# Reading an Antibody Interface on a HicA Protein, Edit by Edit

Our target was a HicA protein from Agaricomycetes, possibly one domain of a longer chain. The binder was an antibody Fv, with a heavy chain (HC) and a light chain (LC). Everything that follows, structures and binding outcomes alike, was computed from models of the complex; nothing was measured.

Target sequence: MKWEVFVKAMQGMGFTYDPSTAGSSVKFDPPDKKDSSITFHKPHPDPTLQGTMLLEFRRRLQRQYGWTTEHFAKFEAEAHAVEEEVD

Starting binder, heavy and light chains: VH: EVQLVESGGVVVQPGGSLRLSCAASGFTFSKHQMSWVRQAPGKGLEWVSLIYQGGTETYYADSVKGRFTISRDNSKNSLYLQMSSLRAEDTALYYCASGNYYDEDDYDSIDDVWGKGTTVTVSS VL: DIQMTQSPSSLSASVGDRVTITCQASQVVLKFLNWYQQKPGKAPKLLIYDASNLYTGVPSRFSGSGSGTDFTFTISSLQPEDIATYYCQQDLSDYFTFGPGTKVDIK

In silico complex, binder last:
């Protein structure tokens, strides 16, 4: 999964992010203001998230926000829609 | 003070049923994954079950799947384990434990909270 | 389920000795591996989380390293209060798994 696809899928889940944050550390703000932010590292030099990076991100989202199988199914649908570039 | 207090452990017969309770205080219970972990006499730790923060997603060790049900009530800061079809190998000290919590905006983002355990003895 | 092994199963060492315990997962668990200390008659205590991070209030003589499947836990200078059983535990999967434990005694 390309980093840009991941970012847009996170936005589809209601997250926002500040693209001006320095370097490869990207902070995402969750849709519920009571929840704390999460930071993911953009991979370099290839901005492609490998399977092991996606497993790490999945576990961190589960741990911090309690994402369920339903949340991840929605995320995958958002990511798929972004890859198809549907208007 | 941060605390988990288990209750409900007794002596029961094989095939019996039992409900364990765990009362949480002093921390934000609803932000934590919760687990039951058991330890048979003289043995190591065995994870039994996990429940996510919202209470709708649950997981079980193969040894208890179909016999045990984990649940939580976030309004009462309480965790439960409904046990049925009990076997001799279920004899153990049962701990209530918080899962690791990571909150990147909170300096105290990881809490490690365990109760003292409650003893379940399955004996004829 | 992910199987965890630990080595050694027990050890005895002198006060001031360096103690090393290893843990191996049957599948890749990335950095999602924790180390717990359990003293006789007490609940377990978290020492190390996410392979190498020292939990709050844990003495700096405790450390952890590794990623993937192979992990190491070290006590740099063994103290009398470190008599305990030490467990590794993976929490990458929804089916958490503890290692069998390593019993540490003082000679």
């Amino acid at each position: 999964m390309k980093w840009e696809v991941f970012v847009k899928a996170m936005q589809g889940m209601g997250f926002t992010y500040d693209p001006s944050t320095a370097g490869s550390s990207v902070k995402f703000d969750p849709p519920d203001k009571k929840d704390s932010s999460i930071t993911f590292h953009k991979p370099h030099p290839d901005p492609t998230l490998q399977g092991t990076m996606l497993l790490e991100f999945r576990r961190r989202l589960q741990r911090q926000y309690g994402w369920t199988t339903e949340h991840f199914a929605k995320f995958e649908a958002e990511a798929h829609a972004v890859e198809e570039e549907v208007d | 003070e941060v605390q988990l207090v288990e209750s409900g452990g007794v002596v029961v017969q094989p095939g019996g049923s039992l409900r364990l309770s765990c009362a949480a205080s002093g921390f934000t219970f609803s932000k934590h994954q919760m687990s039951w972990v058991r330890q048979a006499p003289g043995k190591g730790l065995e994870w039994v079950s996990l429940i996510y923060q919202g209470g709708t997603e649950t997981y079980y060790a193969d040894s208890v799947k179909g016999r045990f049900t984990i649940s939580r009530d976030n309004s009462k800061n309480s965790l439960y384990l409904q046990m049925s079809s009990l076997r001799a190998e279920d004899t153990a000290l049962y701990y209530c434990a918080s899962g690791n919590y990571y909150d990147e905006d909170d300096y105290d983002s990881i809490d490690d909270v365990w109760g003292k355990g409650t003893t379940v003895t399955v004996s004829s | 389920d992910i199987q965890m092994t630990q080595s050694p199963s027990s050890l005895s060492a002198s006060v001031g000795d360096r103690v090393t315990i290893t843990c191996q997962a049957s599948q890749v668990v990335l950095k999602f591996l924790n180390w717990y200390q359990q003293k006789p008659g007490k609940a377990p205590k978290l020492l190390i989380y996410d392979a190498s991070n020292l939990y709050t209030g844990v003495p700096s003589r405790f450390s952890g390293s590794g990623s993937g499947t192979d992990f190491t836990f070290t006590i740099s200078s063994l103290q009398p209060e470190d008599i305990a059983t030490y467990y590794c535990q993976q929490d990458l999967s929804d089916y958490f798994t503890f290692g069998p434990g390593t019993k540490v005694d003082i000679k």

Residues are numbered sequentially along each chain, not by an antibody scheme.

The target offered a helical face rich in arginine, with Arg59, Arg60 and Arg63 near Leu55, Glu56 and Gln62. Beside it ran a strand and loop from Ser36 to His41. In the starting model, the heavy chain covered both regions. HC Tyr52 lay against Gln62 and Gly66, HC Gln33 hydrogen-bonded to Arg59, and HC Glu104 paired with Arg60 while also holding Thr39. The light chain sat on the helix: LC Leu30 rested on Thr52, Leu55 and Glu56, LC Phe32 covered Glu56, Arg59 and Arg60, and LC Asp50 paired with Arg63.

Each variant was built on the best design so far, which I'll call the incumbent.

## 1. HC Gln33→Phe with LC Phe96→Leu

Taken together, HC Gln33→Phe and LC Phe96→Leu were predicted to favor binding, and the pair became the incumbent. HC Gln33, in the first heavy loop, gave up its hydrogen bond to Arg59, and Phe33 lay against Arg63 instead. LC residue 96 made only slight contact before and after, moving from Arg59 to Arg63. The whole pose shifted: HC Lys31 gained a salt bridge with Asp32, while HC Asp103 lost its hydrogen bond to Ser36. An aromatic ring over the long arginine side chain may have helped, but the two edits can't be separated.

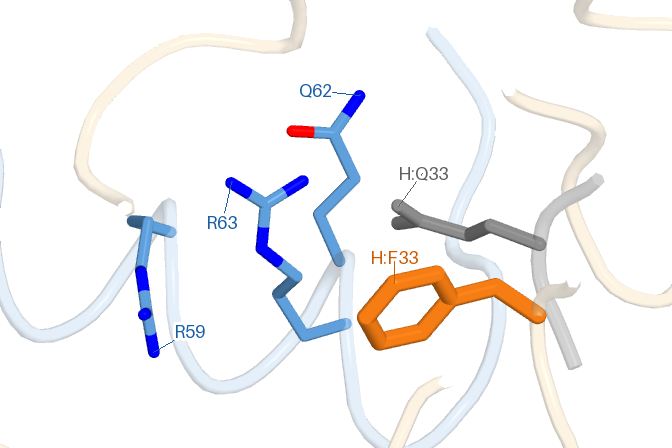
HC Gln33→Phe near target residues Arg59, Gln62 and Arg63, with the old side chain gray, the new one orange and the target's residues blue. In every panel, a dashed line is a polar contact in that particular model; the text counts only contacts that most of the models share.

## 2. HC Asp108→Glu

The HC Asp108→Glu variant was predicted to bind the target more tightly than the incumbent, and it took over that role. Residue 108 sits in the third heavy loop. The edit kept the negative charge and lengthened the side chain, yet neither Asp nor Glu showed a steady contact with the target in this comparison. The contacts, then, did not explain the gain.

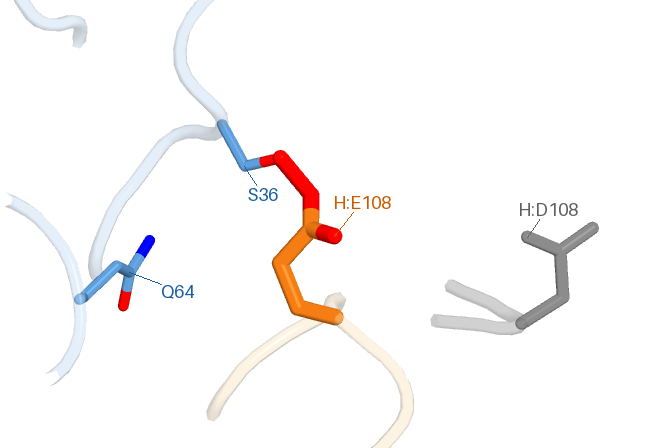
HC Asp108→Glu, with target residues Ser36 and Gln64, the old binder laid onto the new pose.

## 3. HC Tyr52→Asn

So, the HC Tyr52→Asn variant versus the incumbent: the variant was predicted to bind far more weakly, and the incumbent stayed. Tyr52, in the second heavy loop, had lain against Gln62, Arg63 and Gly66 and hydrogen-bonded to Arg63. With Asn there, the model found no placement it could trust, so no new contacts can be read. Asn is polar but smaller and has no ring, and that lost surface probably mattered.

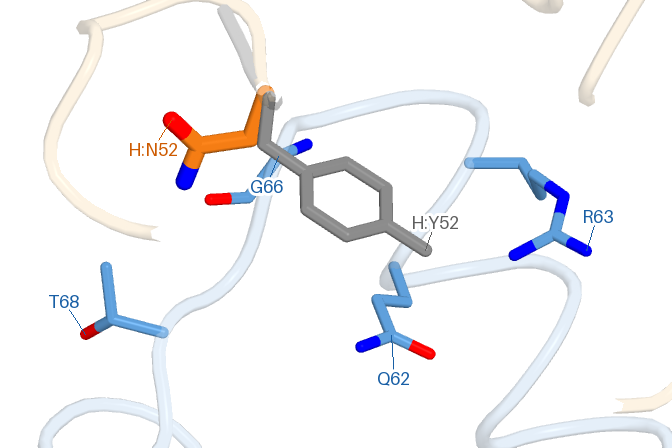
HC Tyr52→Asn beside target residues Gln62, Arg63, Gly66 and Thr68, the variant laid onto the earlier design's pose.

## 4. HC Asp103→Ile with LC Leu92→Gln

The variant carrying HC Asp103→Ile and LC Leu92→Gln was predicted to lose a great deal of affinity, so the incumbent held. HC Asp103 had formed a salt bridge with Arg60. Ile103 touched Thr39 and Arg60, and its backbone hydrogen-bonded to Gln64, but it had no charge to offer the arginine. On the light chain, Leu92 had rested on Leu55, whereas Gln92 only grazed Arg59. LC Leu30 also lost its contact with Leu55. Lost charge pairing and lost greasy contact were both plausible causes, and this variant couldn't divide the blame.

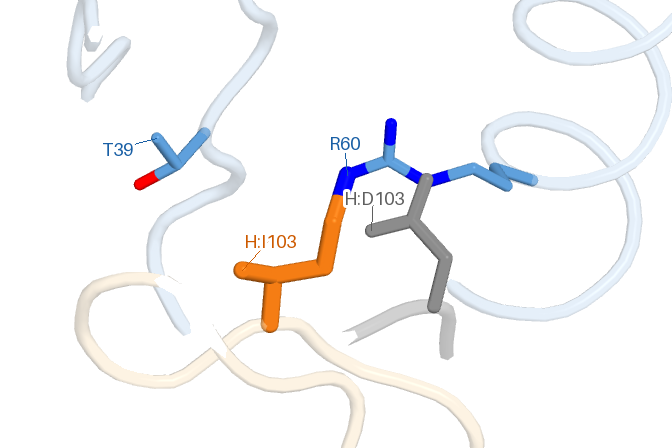
HC Asp103→Ile with target residues Thr39 and Arg60, the old binder laid onto the new pose.

## 5. HC Glu108→Ser with LC Asp91→Val

Taken together, HC Glu108→Ser and LC Asp91→Val were predicted to disfavor binding strongly, and the incumbent remained. Glu108 still had no steady target contact in the incumbent. LC Asp91, in the third light loop, was far busier: its side chain formed salt bridges with Arg59 and Arg63, and its backbone hydrogen-bonded to both. The variant had no trustworthy modeled placement. Val cannot supply the negative charge that faced those two arginines, a likely contributor, though the edits came as a pair.

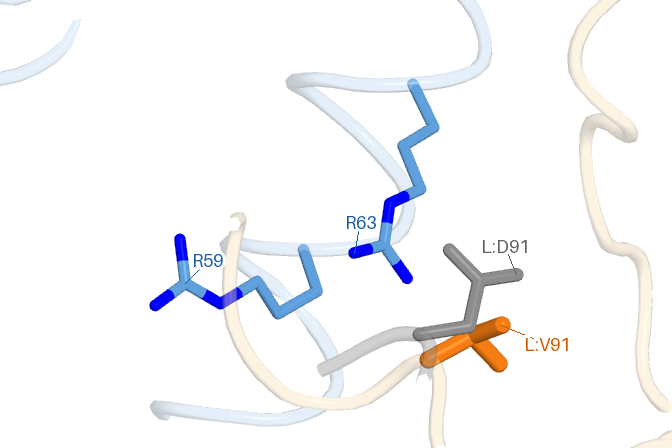
LC Asp91→Val with target residues Arg59 and Arg63.

## 6. HC Tyr52→Ser with HC Tyr107→Asp

The variant with HC Tyr52→Ser and HC Tyr107→Asp was predicted to bind the target far less tightly than the incumbent, which was kept. Tyr52 again gave up its contacts with Gln62, Arg63 and Gly66, this time for a small hydroxyl side chain. Tyr107 had made only a glancing contact with Thr39. The model was unsure where the variant sat. Losing the large ring at 52 fit the result, but the second edit left its own share unknown.

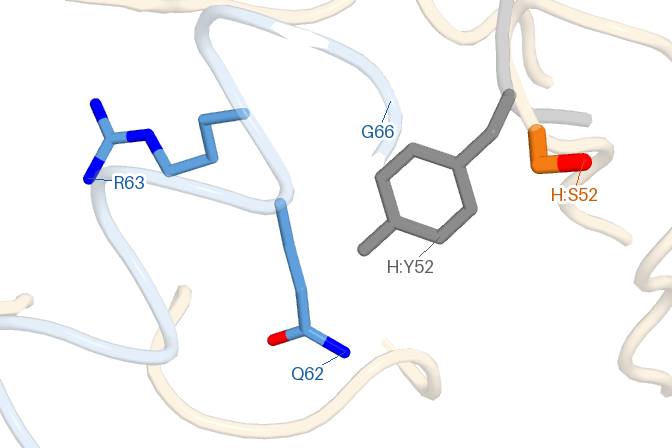
HC Tyr52→Ser with target residues Gln62, Arg63 and Gly66.

## 7. HC Gly99→Ser with HC Asp106→Gly

So, the variant with HC Gly99→Ser and HC Asp106→Gly versus the incumbent: the variant was predicted to bind tighter, and it became the new incumbent. Residue 99 had no steady target contact in either form. Asp106 had just brushed Thr39, while the backbone of Gly106 hydrogen-bonded to His41. HC Tyr52 also gained a hydrogen bond to Gln62. Removing a side chain may have let the loop's backbone come into play, although Ser99 could have contributed indirectly.

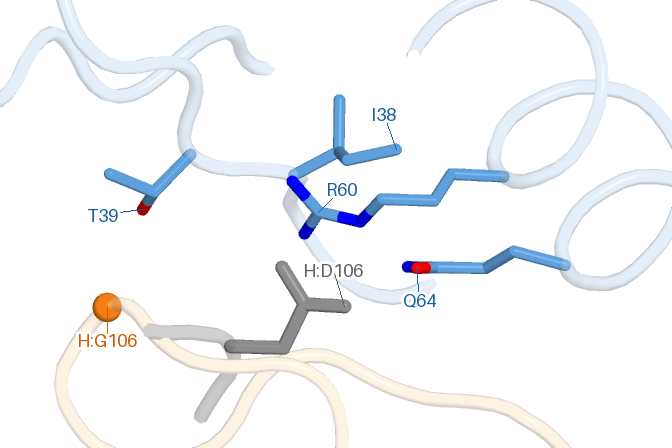
HC Asp106→Gly with target residues Ile38, Thr39, Arg60 and Gln64.

## 8. LC Leu30→Tyr

The LC Leu30→Tyr variant was predicted to lose much of its affinity, and the incumbent stayed in place. Leu30, in the first light loop, had rested on Thr52, Leu55 and Glu56. Tyr30 kept the first two contacts and lost Glu56, while HC Glu108 came to lie against Arg60. The larger, more polar side chain may have suited this spot poorly, but so modest a change in contacts did not account for so large a loss.

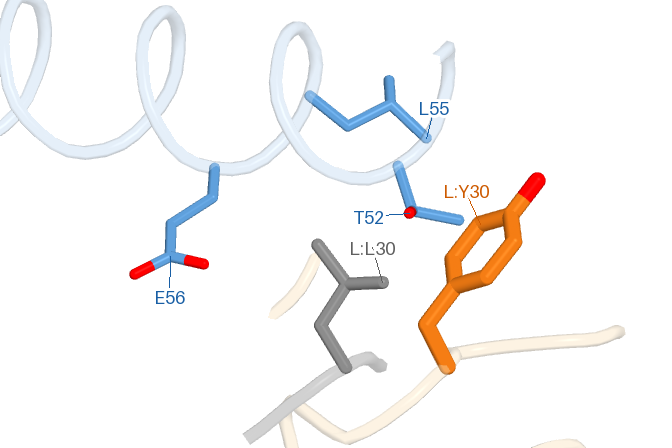
LC Leu30→Tyr with target residues Thr52, Leu55 and Glu56.

## 9. HC Tyr59→Leu with LC Ser93→Trp

Taken together, HC Tyr59→Leu and LC Ser93→Trp were predicted to disfavor binding by a wide margin, so the incumbent was retained. HC residue 59 had no steady target contact before or after. LC Ser93 had hydrogen-bonded to Arg63 through its backbone; Trp93 lay against Leu55 and Arg58 instead. The pose shifted, and HC Lys31 lost its links to Lys34 and Asp35. The bulk of Trp may have forced that shift, with the paired edit leaving some doubt.

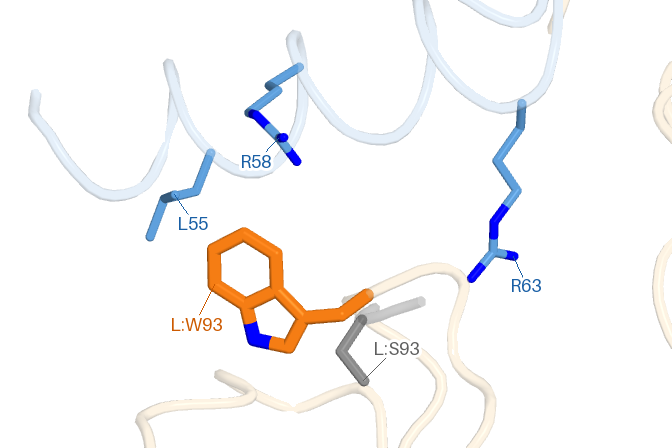
LC Ser93→Trp with target residues Leu55, Arg58 and Arg63.

## 10. LC Leu92→Phe with LC Leu96→Phe

The variant with LC Leu92→Phe and LC Leu96→Phe was predicted to bind the target far less tightly than the incumbent, which carried on. Leu92 had rested on Leu55 and Arg59, but Phe92 only skimmed Leu55 and Arg63. Phe96 did lie more fully against Arg63. Elsewhere, HC Tyr101 lost Gln64 and LC Leu30 lost Glu56. Two larger rings may have crowded the light-chain side, since the added contact at 96 did not rescue the variant.

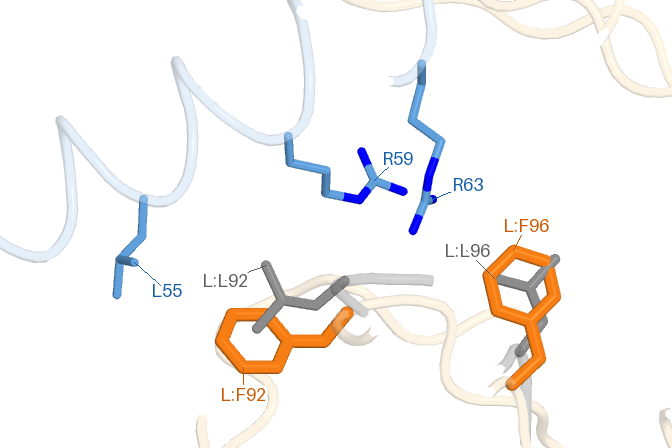
LC Leu92→Phe and LC Leu96→Phe with target residues Leu55, Arg59 and Arg63.

## 11. LC Asp91→Leu with LC Asp94→Gly

So, the variant with LC Asp91→Leu and LC Asp94→Gly versus the incumbent: the variant was predicted to bind much more weakly, and the incumbent stood. Asp91 had paired with Arg59 and Arg63, and Asp94 had hydrogen-bonded to Gln62. No reliable pose emerged for the variant. Two negative charges were gone from beside an arginine-rich surface, which probably hurt, though their separate costs stayed hidden.

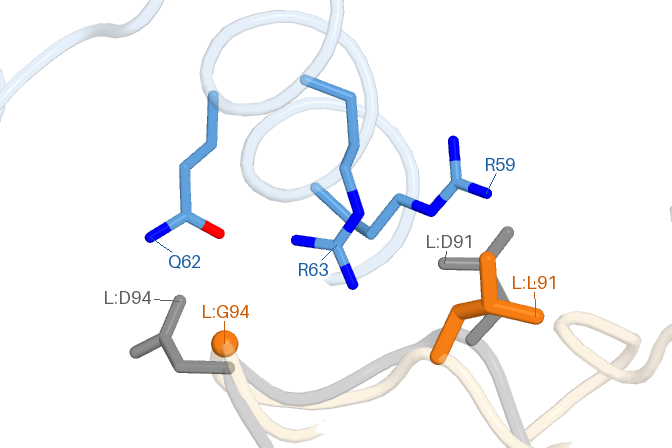
LC Asp91→Leu and LC Asp94→Gly with target residues Arg59, Gln62 and Arg63, the variant laid onto the earlier design's pose.

## 12. HC Asp103→Asn with LC Phe32→Lys

The variant carrying HC Asp103→Asn and LC Phe32→Lys was predicted to lose affinity heavily, and the incumbent was unchanged. By now HC Asp103 lay against Ile38 and Thr39 and hydrogen-bonded to Thr39. Asn103 kept a hydrogen bond to Thr39 but shifted its other contacts to Ser36 and Ser37. LC Phe32 had covered Glu56, Arg59 and Arg60; Lys32 kept only Glu56. A positive side chain next to arginines was a likely problem, but the Asn edit may have cost something too.

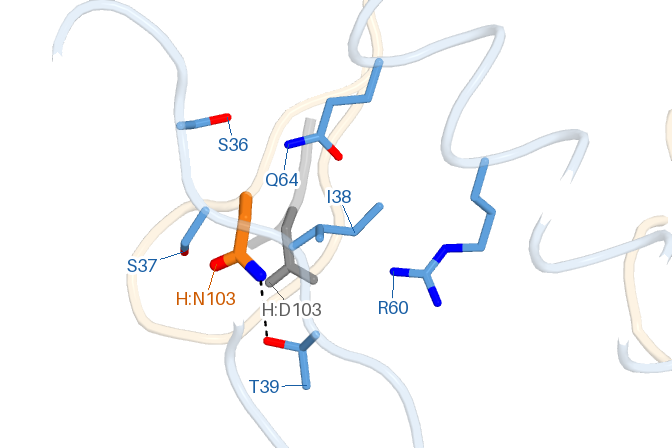
HC Asp103→Asn with target residues Ser36, Ser37, Ile38, Thr39, Arg60 and Gln64.

## 13. HC Glu108→Asp with LC Leu30→Gly

Taken together, HC Glu108→Asp and LC Leu30→Gly were predicted to disfavor binding strongly, leaving the incumbent in place. In the incumbent, Glu108 now formed a salt bridge with Arg59; the shorter Asp108 paired with Arg60 instead. LC Gly30 lost all steady contact with Thr52, Leu55 and Glu56. With a charge pair still present at 108, the missing greasy side chain at 30 was a reasonable suspect, but not an isolated one.

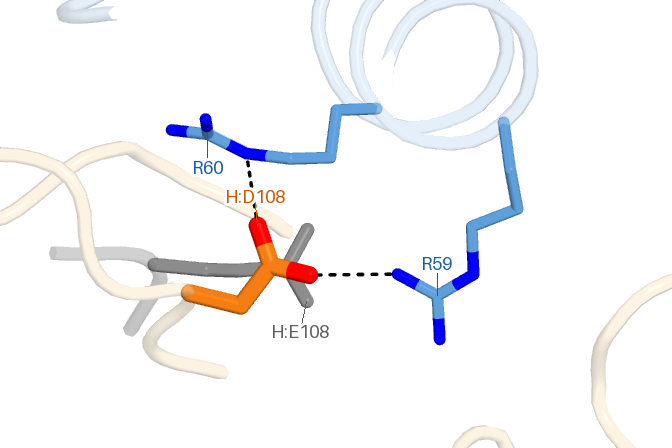
HC Glu108→Asp with target residues Arg59 and Arg60.

## 14. HC Phe33→Glu with HC Glu108→Asp

The variant with HC Phe33→Glu and HC Glu108→Asp was predicted to bind the target far less tightly than the incumbent, which remained. Phe33 had lain against Arg63, and Glu108 had paired with Arg59. The model gave no dependable placement for the variant. Glu33 brought a charge that could in principle suit arginine, so charge alone evidently wasn't enough to preserve the predicted binding.

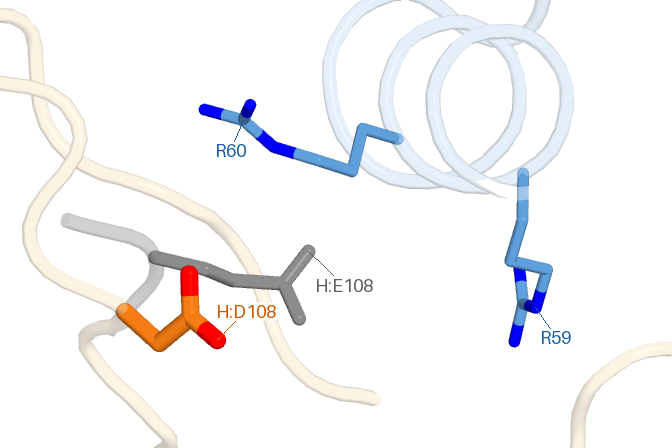
HC Glu108→Asp with target residues Arg59 and Arg60.

## 15. HC Tyr107→Trp

So, the HC Tyr107→Trp variant versus the incumbent: the two were predicted to bind about the same, and the incumbent was kept. Tyr107 had only brushed His41, and Trp107 did likewise. Swapping one aromatic side chain for another at this lightly engaged position changed little.

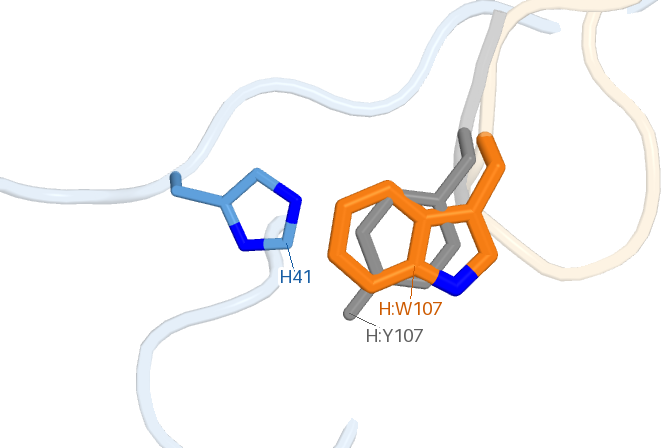
HC Tyr107→Trp with target residue His41.

## The design that stood at the end

The best design was the one reached with HC Gly99→Ser and HC Asp106→Gly, which also carried HC Gln33→Phe, LC Phe96→Leu and HC Asp108→Glu. It was predicted to bind far better than the start.

Final binder, heavy and light chains: VH: EVQLVESGGVVVQPGGSLRLSCAASGFTFSKHFMSWVRQAPGKGLEWVSLIYQGGTETYYADSVKGRFTISRDNSKNSLYLQMSSLRAEDTALYYCASSNYYDEDGYESIDDVWGKGTTVTVSS VL: DIQMTQSPSSLSASVGDRVTITCQASQVVLKFLNWYQQKPGKAPKLLIYDASNLYTGVPSRFSGSGSGTDFTFTISSLQPEDIATYYCQQDLSDYLTFGPGTKVDIK

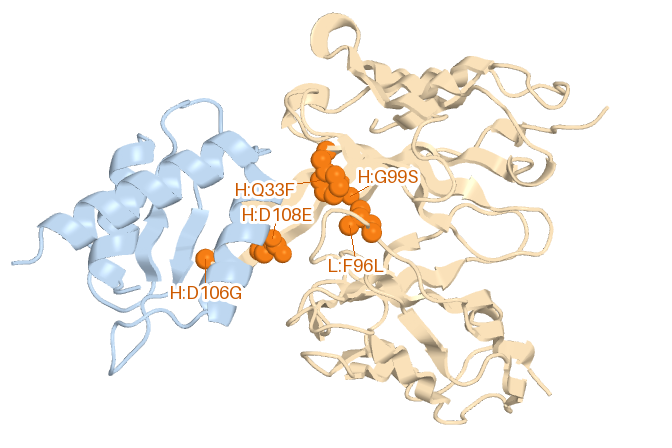
The whole final complex, with the target pale blue, the binder pale orange and the side chains that differ from the start shown as orange spheres.

## What this target wants from a binder

The predictions favored a binder that met the arginine-rich helix with both negative charge and well-placed rings. HC Tyr52 was the clearest heavy-chain anchor: Asn alone was costly there, and Ser fared badly in a pair. At HC 33, Phe appeared in a favored pair and Glu in a disfavored one, so an aromatic side chain over Arg63 looked the better choice.

Acids deserved care. LC Asp91 faced Arg59 and Arg63, and both greasy replacements failed, though always with a second edit. HC Asp103 likewise looked worth keeping. At HC 108, Glu was favored over Asp on its own; the later returns to Asp came in pairs and only loosely support that preference.

On the light chain, the predictions favored Leu at 30 against the Leu55 patch, with Tyr the isolated warning. Leu at 92, Phe at 32 and a small residue at 93 also seemed sensible to keep, on paired evidence only. HC Gly106 let the backbone reach His41, while HC 107 tolerated either Tyr or Trp.

What to avoid, then, was stripping acids from beside the arginines, adding positive charge there, or forcing bulk into the light-chain contacts.